# Nanobody substitutions against an unannotated Actinomycetes protein

The target is an unannotated protein from an Actinomycetes bacterium, or possibly one domain of it.

Target sequence: MPEPAPAPLAPSDPHRLGQAVGQLGMFSKRAGRICFGIVGALLDGDEVVDVLVQGRFGGEDGVAVATDRRVLFVNDREWKPDVQSLPYVHGLVVKGWQNDRTASLIFEFEGRTTTIEQIGDRELAQRVAALVRTRVA

Starting nanobody, numbered sequentially along the chain: QVQLQESGGGLVQAGGSLRLSCAGSGRNSPLTRVAWFRQAPGKEREFVSSILWIGGYRVYRDSVKGRFTIARDNAANAVYLQMNSLKPEDTAVYYCAALDLSTMIDYWGQGTQVTVSS

Here is the predicted structure of the unmutated complex.
Amino acid sequence: MPEPAPAPLAPSDPHRLGQAVGQLGMFSKRAGRICFGIVGALLDGDEVVDVLVQGRFGGEDGVAVATDRRVLFVNDREWKPDVQSLPYVHGLVVKGWQNDRTASLIFEFEGRTTTIEQIGDRELAQRVAALVRTRVA
Amino acid sequence: QVQLQESGGGLVQAGGSLRLSCAGSGRNSPLTRVAWFRQAPGKEREFVSSILWIGGYRVYRDSVKGRFTIARDNAANAVYLQMNSLKPEDTAVYYCAALDLSTMIDYWGQGTQVTVSS
């Protein structure tokens, strides 16, 4: 959805997570559905989601969620998900790669990397990268 | 603080059914994943099924899909595993586990024996 929502926060969508999920393509919504539930459990009470992408994280279906304070990575494993939290701090670098079908985002901080691959919603991947670069500048 | 209590195990002939119960599995947090694991003698503990308390999303090990059903009961604060068409290879100690997604702390029950005779 290209326009801003008229009511940016609703009681039934307290983190705007549902709104962000609504921007995903149909495949990504299906593949990420468990991850959206896990993300909802991990967000701080006043944390707001700006944009998210669905892809492969840690070898499993996962998401990267750009919020008002961090990029949160979650995948869907049978039992314990992998979780990575990258607050917006100086020194966090995001690099992007894409082809005709998918995108990948690579996040680097203090010699460590976090990668989400095979992102089907390439425009959303571009938005995540742009947002992170603005917030860590 | 989370105290999990499994019940419903026992001896059953192949093709039979059992219903396992895990009491206390959902009350401490709405952000709980509850799972059943099993361990046969000499084997590693393996995942059987899970349910995410909010939303009720269910996952099954391939070998039990279509035969086992996991369900929650909010009033009883319990999770059940309905096991149908049981096979000798389902013989194991079954463990209930709860994972608090907000802390990533897990809790385990003591296990209940399921024995399927051929």
């Amino acid at each position: 959805m290209p326009e801003p929502a008229p009511a940016p926060l609703a009681p039934s969508d307290p983190h705007r997570l549902g709104q962000a999920v609504g921007q995903l393509g149909m495949f990504s919504k299906r593949a990420g559905r468990i991850c959206f539930g896990i993300v909802g459990a991990l967000l701080d009470g006043d944390e707001v989601v700006d944009v998210l992408v669905q892809g492969r994280f840690g070898g499993e279906d996962g998401v990267a969620v750009a919020t008002d304070r961090r990029v949160l990575f979650v995948n869907d494993r049978e039992w314990k998900p992998d979780v990575q939290s990258l607050p917006y701090v100086h020194g966090l670098v995001v690099k992007g790669w894409q082809n005709d079908r998918t995108a990948s985002l690579i996040f680097e901080f203090e010699g460590r990397t976090t990668t989400i691959e095979q992102i089907g919603d390439r425009e959303l991947a571009q938005r995540v990268a742009a947002l992170v670069r603005t917030r860590v500048a | 603080q989370v105290q999990l209590q499994e019940s419903g195990g026992g001896l059953v002939q192949a093709g039979g059914s059992l219903r396992l119960s895990c009491a206390g599995s959902g009350r401490n947090s709405p952000l709980t994943r509850v799972a059943w694991f099993r361990q046969a003698p000499g084997k590693e503990r393996e995942f059987v099924s899970s349910i995410l308390w909010i939303g009720g999303y269910r996952v099954y090990r391939d070998s039990v899909k279509g035969r086992f059903t996991i369900a929650r009961d909010n009033a009883a604060n319990a999770v059940y595993l309905q096991m149908n068409s049981l096979k000798p290879e389902d013989t194991a100690v079954y463990y209930c586990a709860a994972l608090d997604l907000s802390t990533m702390i897990d809790y385990w029950g003591q296990g209940t024996q399921v024995t399927v005779s051929s």

Every structure and binding effect described here is a computational prediction, not a measurement.

1. L101F+S102Y, in the binder's CDR3, is predicted to be severely damaging. In the parent sequence, meaning the best design so far, L101 rests against target P81 and S102 just grazes target A41. The variant cannot be placed on the target with confidence. Two aromatic rings may be too bulky here, though their effects cannot be separated, and neither is kept.

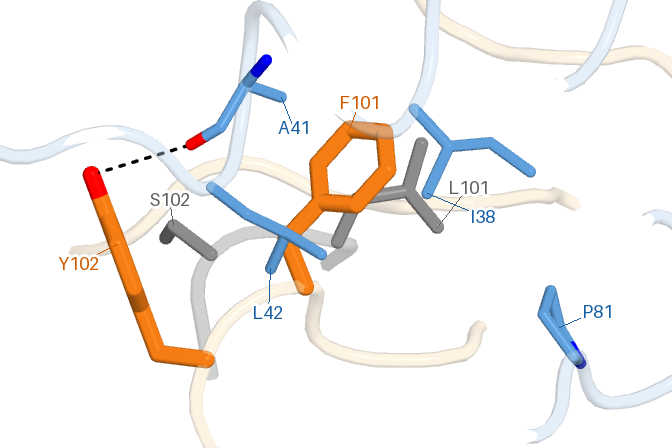
L101F+S102Y beside target I38, A41, L42 and P81, with old side chains in gray, new ones in orange and target residues in blue. In every panel, a dashed line is a polar contact in that particular model; the description keeps to bonds found in a majority of the models.

2. A97S+D106E, also in CDR3, gives a far poorer predicted binder and is dropped. Binder A97 lies against target W79, while D106 forms a salt bridge with target K80. Serine puts a hydroxyl where a methyl met the indole ring, and glutamate carries the charge one carbon farther out. Either could disturb the fit, but there is no reliable model of the variant to tell.

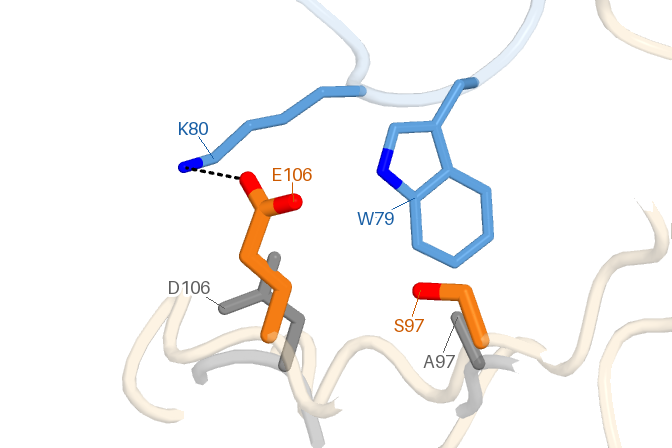
A97S+D106E with target W79 and K80.

3. R33G+S50D, spanning CDR1 and CDR2, is predicted to weaken binding greatly. Binder R33 pairs with target D76, hydrogen-bonds to the backbone of R77 and W79, and leans on W79, whereas binder S50 only brushes target E78. Glycine removes that busy side chain, and aspartate brings a negative charge near another acid. Both are plausible reasons why no convincing complex emerges, and the parent sequence stands.

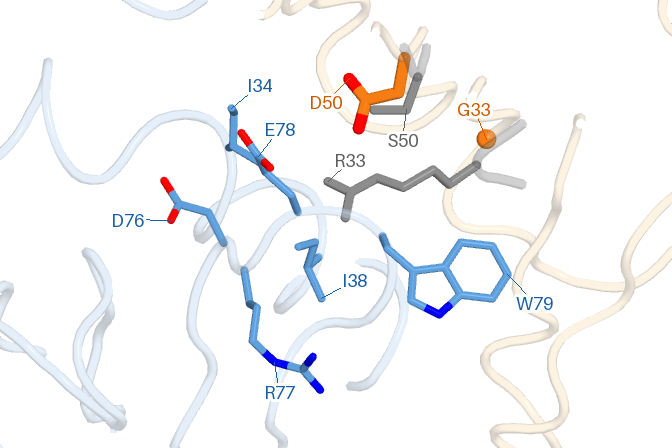
R33G+S50D with target I34, I38 and D76 through W79.

4. L101Y alone is inferior by the score and is set aside. The leucine makes a nonpolar contact with target P81, and with tyrosine the binding mode becomes uncertain. Taken with the first variant, this suggests that binder position 101 suits an aliphatic side chain better than a large, flat ring.

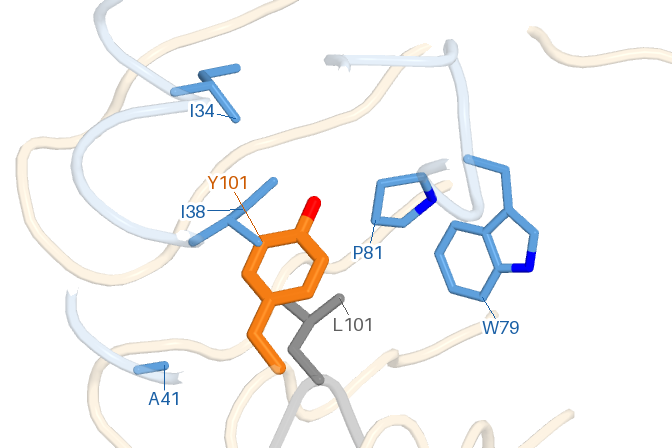
L101Y among target I34, I38, A41, W79 and P81.

5. D106R is predicted to be highly damaging. It reverses the charge of the binder residue paired with target K80, so repulsion probably replaces the salt bridge, although the variant's placement is too uncertain to show it. The aspartate stays.

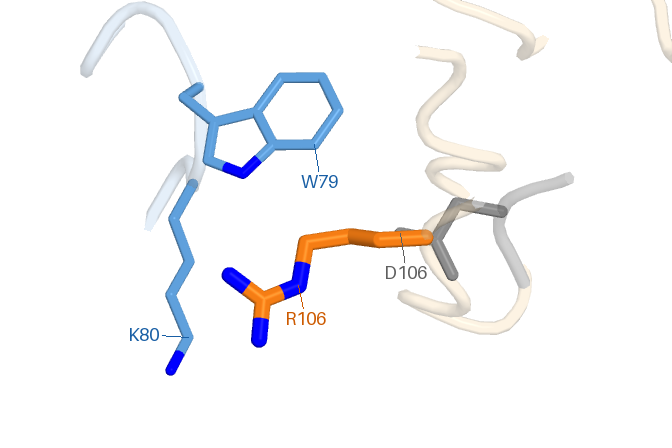
D106R beside target W79 and K80.

6. R33I makes the nanobody a much poorer predicted binder and is rejected. Isoleucine could in principle cover part of target W79, but its side chain can neither pair with D76 nor donate hydrogen bonds to the target backbone. No dependable complex is found, which suggests that hydrophobic bulk alone is not enough here.

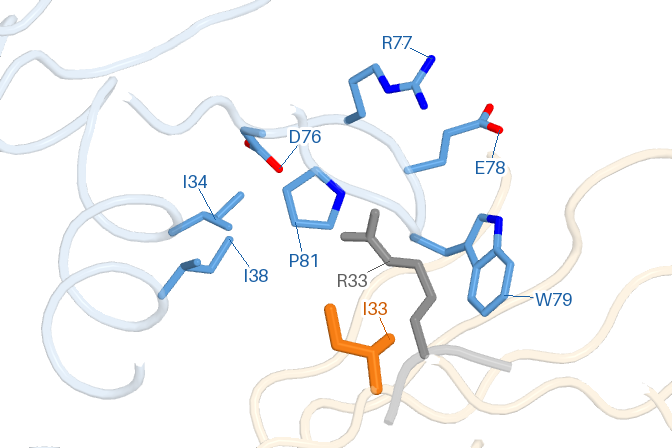
R33I with target I34, I38, D76 through W79, and P81.

7. R33K+S102R is predicted to strengthen binding and becomes the parent sequence. Binder K33 gives up the salt bridge to target D76 but stays against W79, and now hydrogen-bonds to the backbone of E78 as well as R77 and W79. A lysine ammonium group is well suited to such a cluster of carbonyls. Where S102 hardly reached target A41, the longer R102 hydrogen-bonds to the backbone of target L43. Nearby, the backbone of binder M104 gains a hydrogen bond to target K80, and binder D106 gains both a hydrogen bond and packing with W79. Either substitution, or both, could be responsible for the improvement.

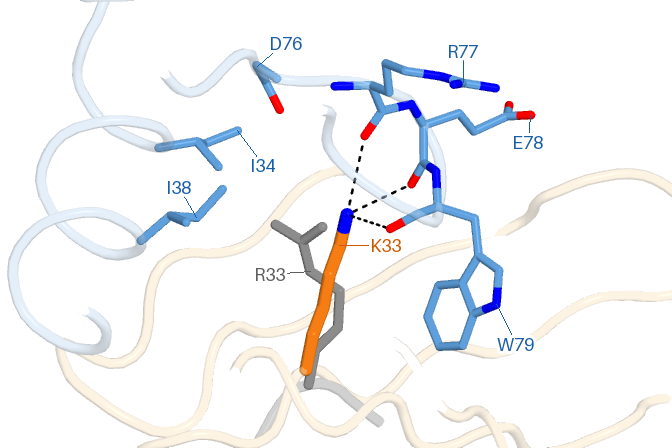
R33K with target I34, I38 and D76 through W79.

8. Y57A, in CDR2, is predicted to be advantageous and is carried forward. The tyrosine lies against R33 and I34 on the target's helix, while alanine keeps only a faint touch with I34. Losing contact does not explain a gain; possibly the large ring hinders the way the loop settles onto the helix.

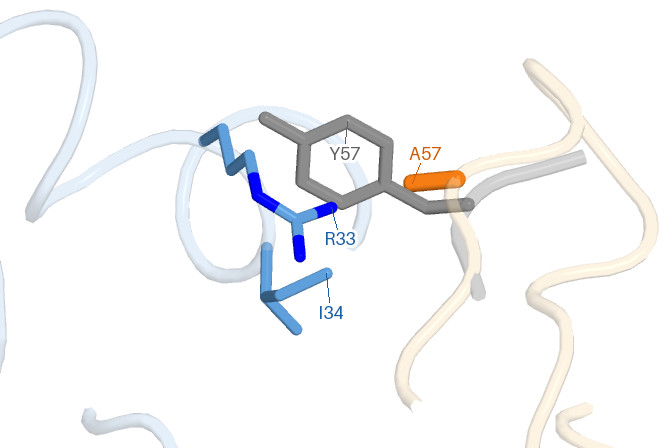
Y57A beside target R33 and I34.

9. R58K+D106G is far inferior by the score, so the parent sequence is retained. In CDR2, R58 skims target R33 and I34, and K58 makes a backbone hydrogen bond to that R33. G106 loses the salt bridge to target K80, the hydrogen bond to W79 and nearly all its packing, and binder K33 no longer rests on W79 either. Removing the aspartate is the likelier cause, in line with D106R, though this pair does not isolate it.

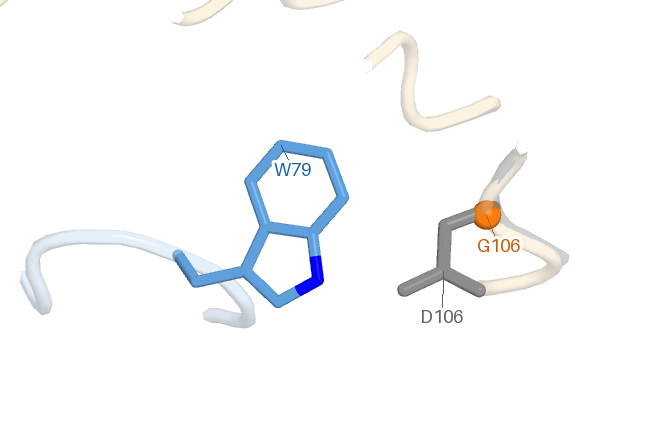
D106G near target W79, with the old binder laid onto the new pose.

10. T32Q+L52I yields a better predicted binder, and both substitutions are kept. In CDR1, position 32 goes from no steady contact to grazing target A41. In CDR2, L52 sits on target G37 and I38, whereas the β-branched I52 sits on I34 and G37. Binder A57, L101 and R102 gain packing with target I34, I38 and L42 respectively, while binder L31 leaves A41. This looks like a better seating along the helix, which cannot be credited to either substitution alone.

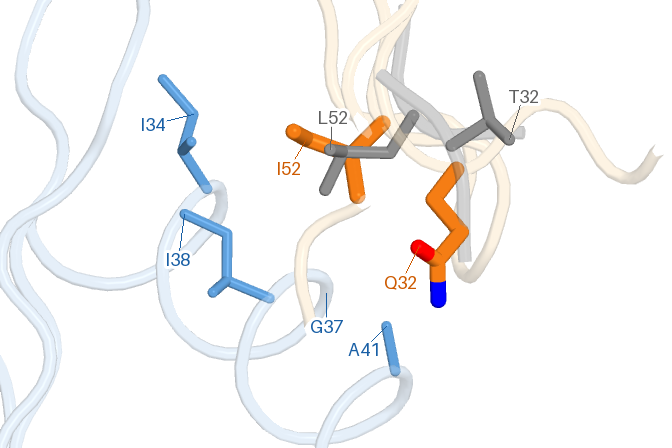
T32Q+L52I with target I34, G37, I38 and A41.

11. G55N, in CDR2, is superior by the score and joins the parent sequence. The glycine has no steady contact, but asparagine hydrogen-bonds to the backbone of target R33 and lies over G37, where the lack of a side chain leaves the helix backbone accessible. Binder I54 shifts from target A41 to G37 and G40, and binder A57 gains contact with target R33. These gains apparently outweigh the loss of a backbone hydrogen bond from binder R58 to that same arginine.

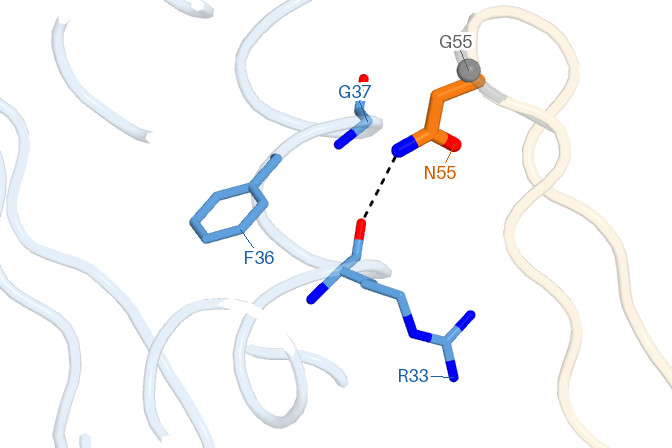
G55N beside target R33, F36 and G37.

12. N55Q+A57F is predicted to weaken binding sharply and is discarded. Q55, one carbon longer, still covers target G37 but misses the backbone hydrogen bond to target R33, and binder I54 comes away from G37 and G40. F57 meets target R33 and I34 just as alanine does, so its bulk brings no new partner. Both the lost bond and the return of a ring at 57 may contribute.

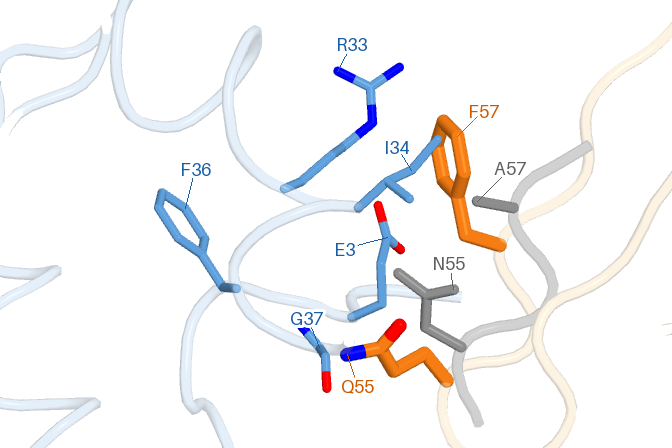
N55Q+A57F with target E3, R33, I34, F36 and G37.

13. M104Y, in CDR3, is a poorer predicted binder, so methionine remains. Both residues make a backbone hydrogen bond to target K80. Tyrosine trades the methionine's packing on target P81 for a hydrogen bond to that residue's backbone, and adds packing against K80 and V83. These apparently richer contacts do not account for the decline.

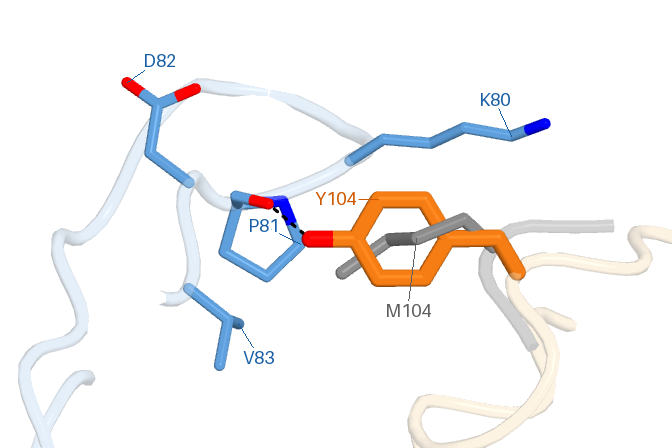
M104Y with target K80, P81, D82 and V83.

14. R58E is predicted to be tolerated, with no clear change, and is not adopted. Arginine and glutamate alike only skirt target R33 and I34. Indifference to a charge reversal suggests that this binder side chain sits at the rim of the interface and contributes little.

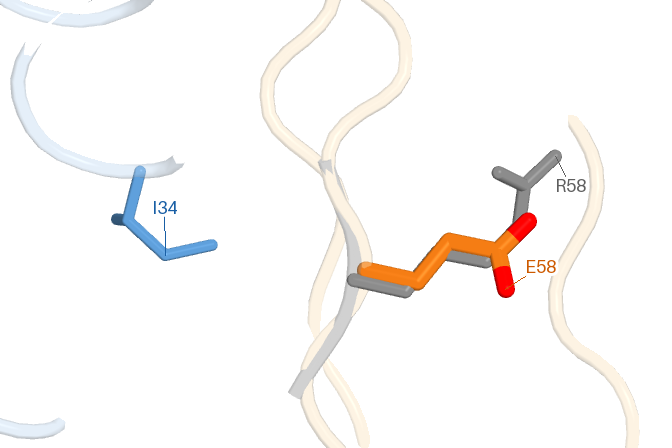
R58E near target I34.

15. M104F+D106E is about level by the score, leaving the parent sequence in place. F104 spreads across target K80, P81 and V83 but loses the backbone hydrogen bond to K80. E106 keeps the K80 salt bridge and the W79 hydrogen bond, though not the W79 packing, and binder K33 loses its bond to the backbone of target R77. Gains and losses may cancel. Glutamate is thus acceptable in this setting, which hints that A97S hurt the second variant, although the surrounding sequence differs.

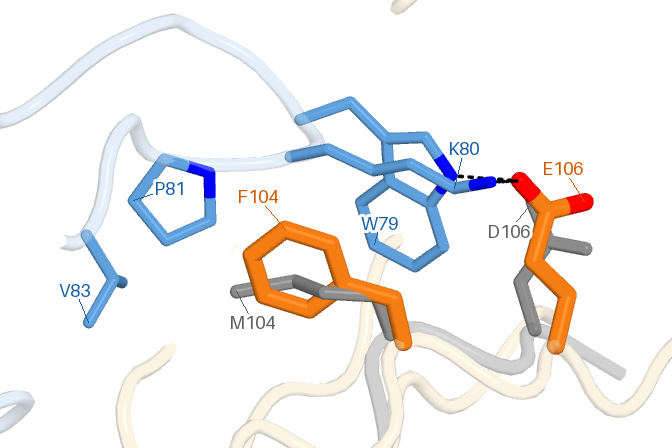
M104F+D106E with target W79, K80, P81 and V83.

16. N55T is predicted to be damaging and is not kept. Threonine still lies on target G37 but lacks the hydrogen bond to the backbone of target R33. Binder R58 regains its own backbone bond to that residue, while binder I54 loses G37 and G40. With glutamine also missing the bond, asparagine seems to have the reach and shape this spot calls for.

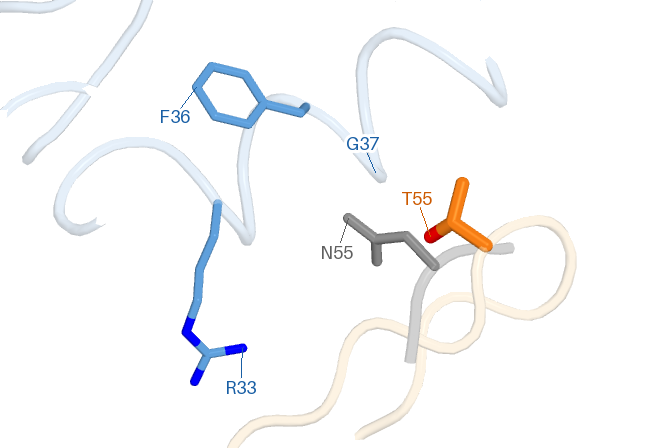
N55T beside target R33, F36 and G37.

17. I52M is a far poorer predicted binder, and isoleucine is retained. Methionine keeps the contacts with target I34 and G37 and even adds I38, so the contacts offer no explanation. Perhaps a long, flexible chain supports CDR2 against the helix less well than a compact, branched one.

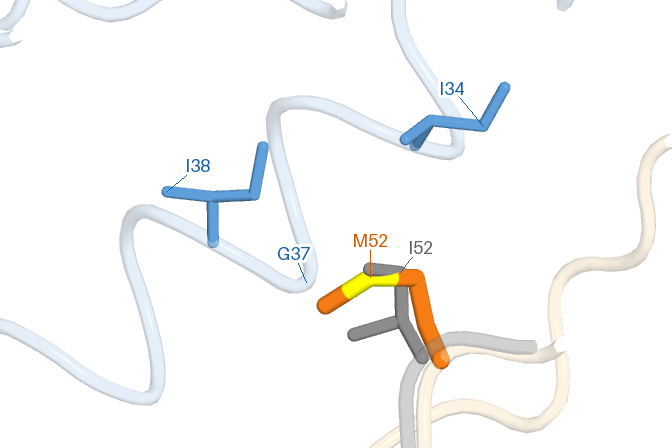
I52M with target I34, G37 and I38.

The best design overall carries T32Q+R33K+L52I+G55N+Y57A+S102R. It is a far better predicted binder than the starting nanobody, and its interface is modelled with confidence.

Final sequence: QVQLQESGGGLVQAGGSLRLSCAGSGRNSPLQKVAWFRQAPGKEREFVSSIIWINGARVYRDSVKGRFTIARDNAANAVYLQMNSLKPEDTAVYYCAALDLRTMIDYWGQGTQVTVSS

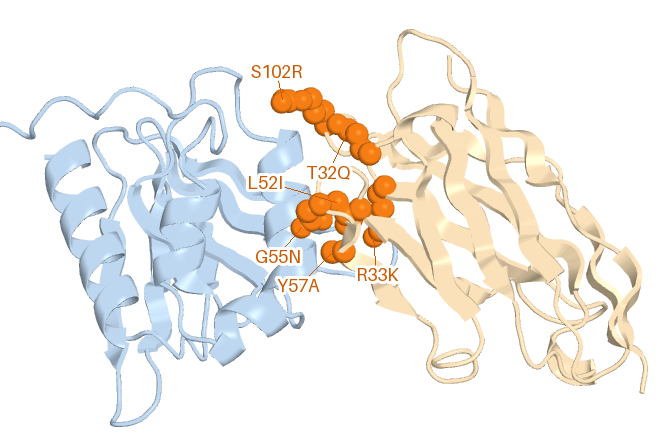
The whole final complex, with the target in pale blue, the binder in pale orange and the side chains that differ from the start as orange spheres.

The predictions favor a binder that holds two neighboring surfaces of the target. On the target loop from R77 to P81, they favor a positively charged hydrogen-bond donor at binder position 33, lysine in the best design, and an acid at 106 to engage K80 and W79. Nonpolar binder residues A35, F37, A97 and L99 surround target W79, framework F47 rests on E78, and L101 and M104 cover P81.

On the target helix from R33 to L42, they favor compact CDR2 side chains: isoleucines at 52 and 54 over the surface around G37, asparagine at 55 to reach the backbone, and a small residue at 57, which joins V59 on target I34. At the far end of the helix, binder R102 lies along L42 and hydrogen-bonds to the backbone of A41 and L43.

In the binder, the predictions argue against removing or reversing the charge at 33 or 106, rings at 57 or 101, tyrosine at 104, methionine at 52, and threonine or glutamine at 55, while position 58 accepts either charge. Touching more of this target is not in itself a gain, since M104Y and I52M both add partners and are predicted to weaken binding.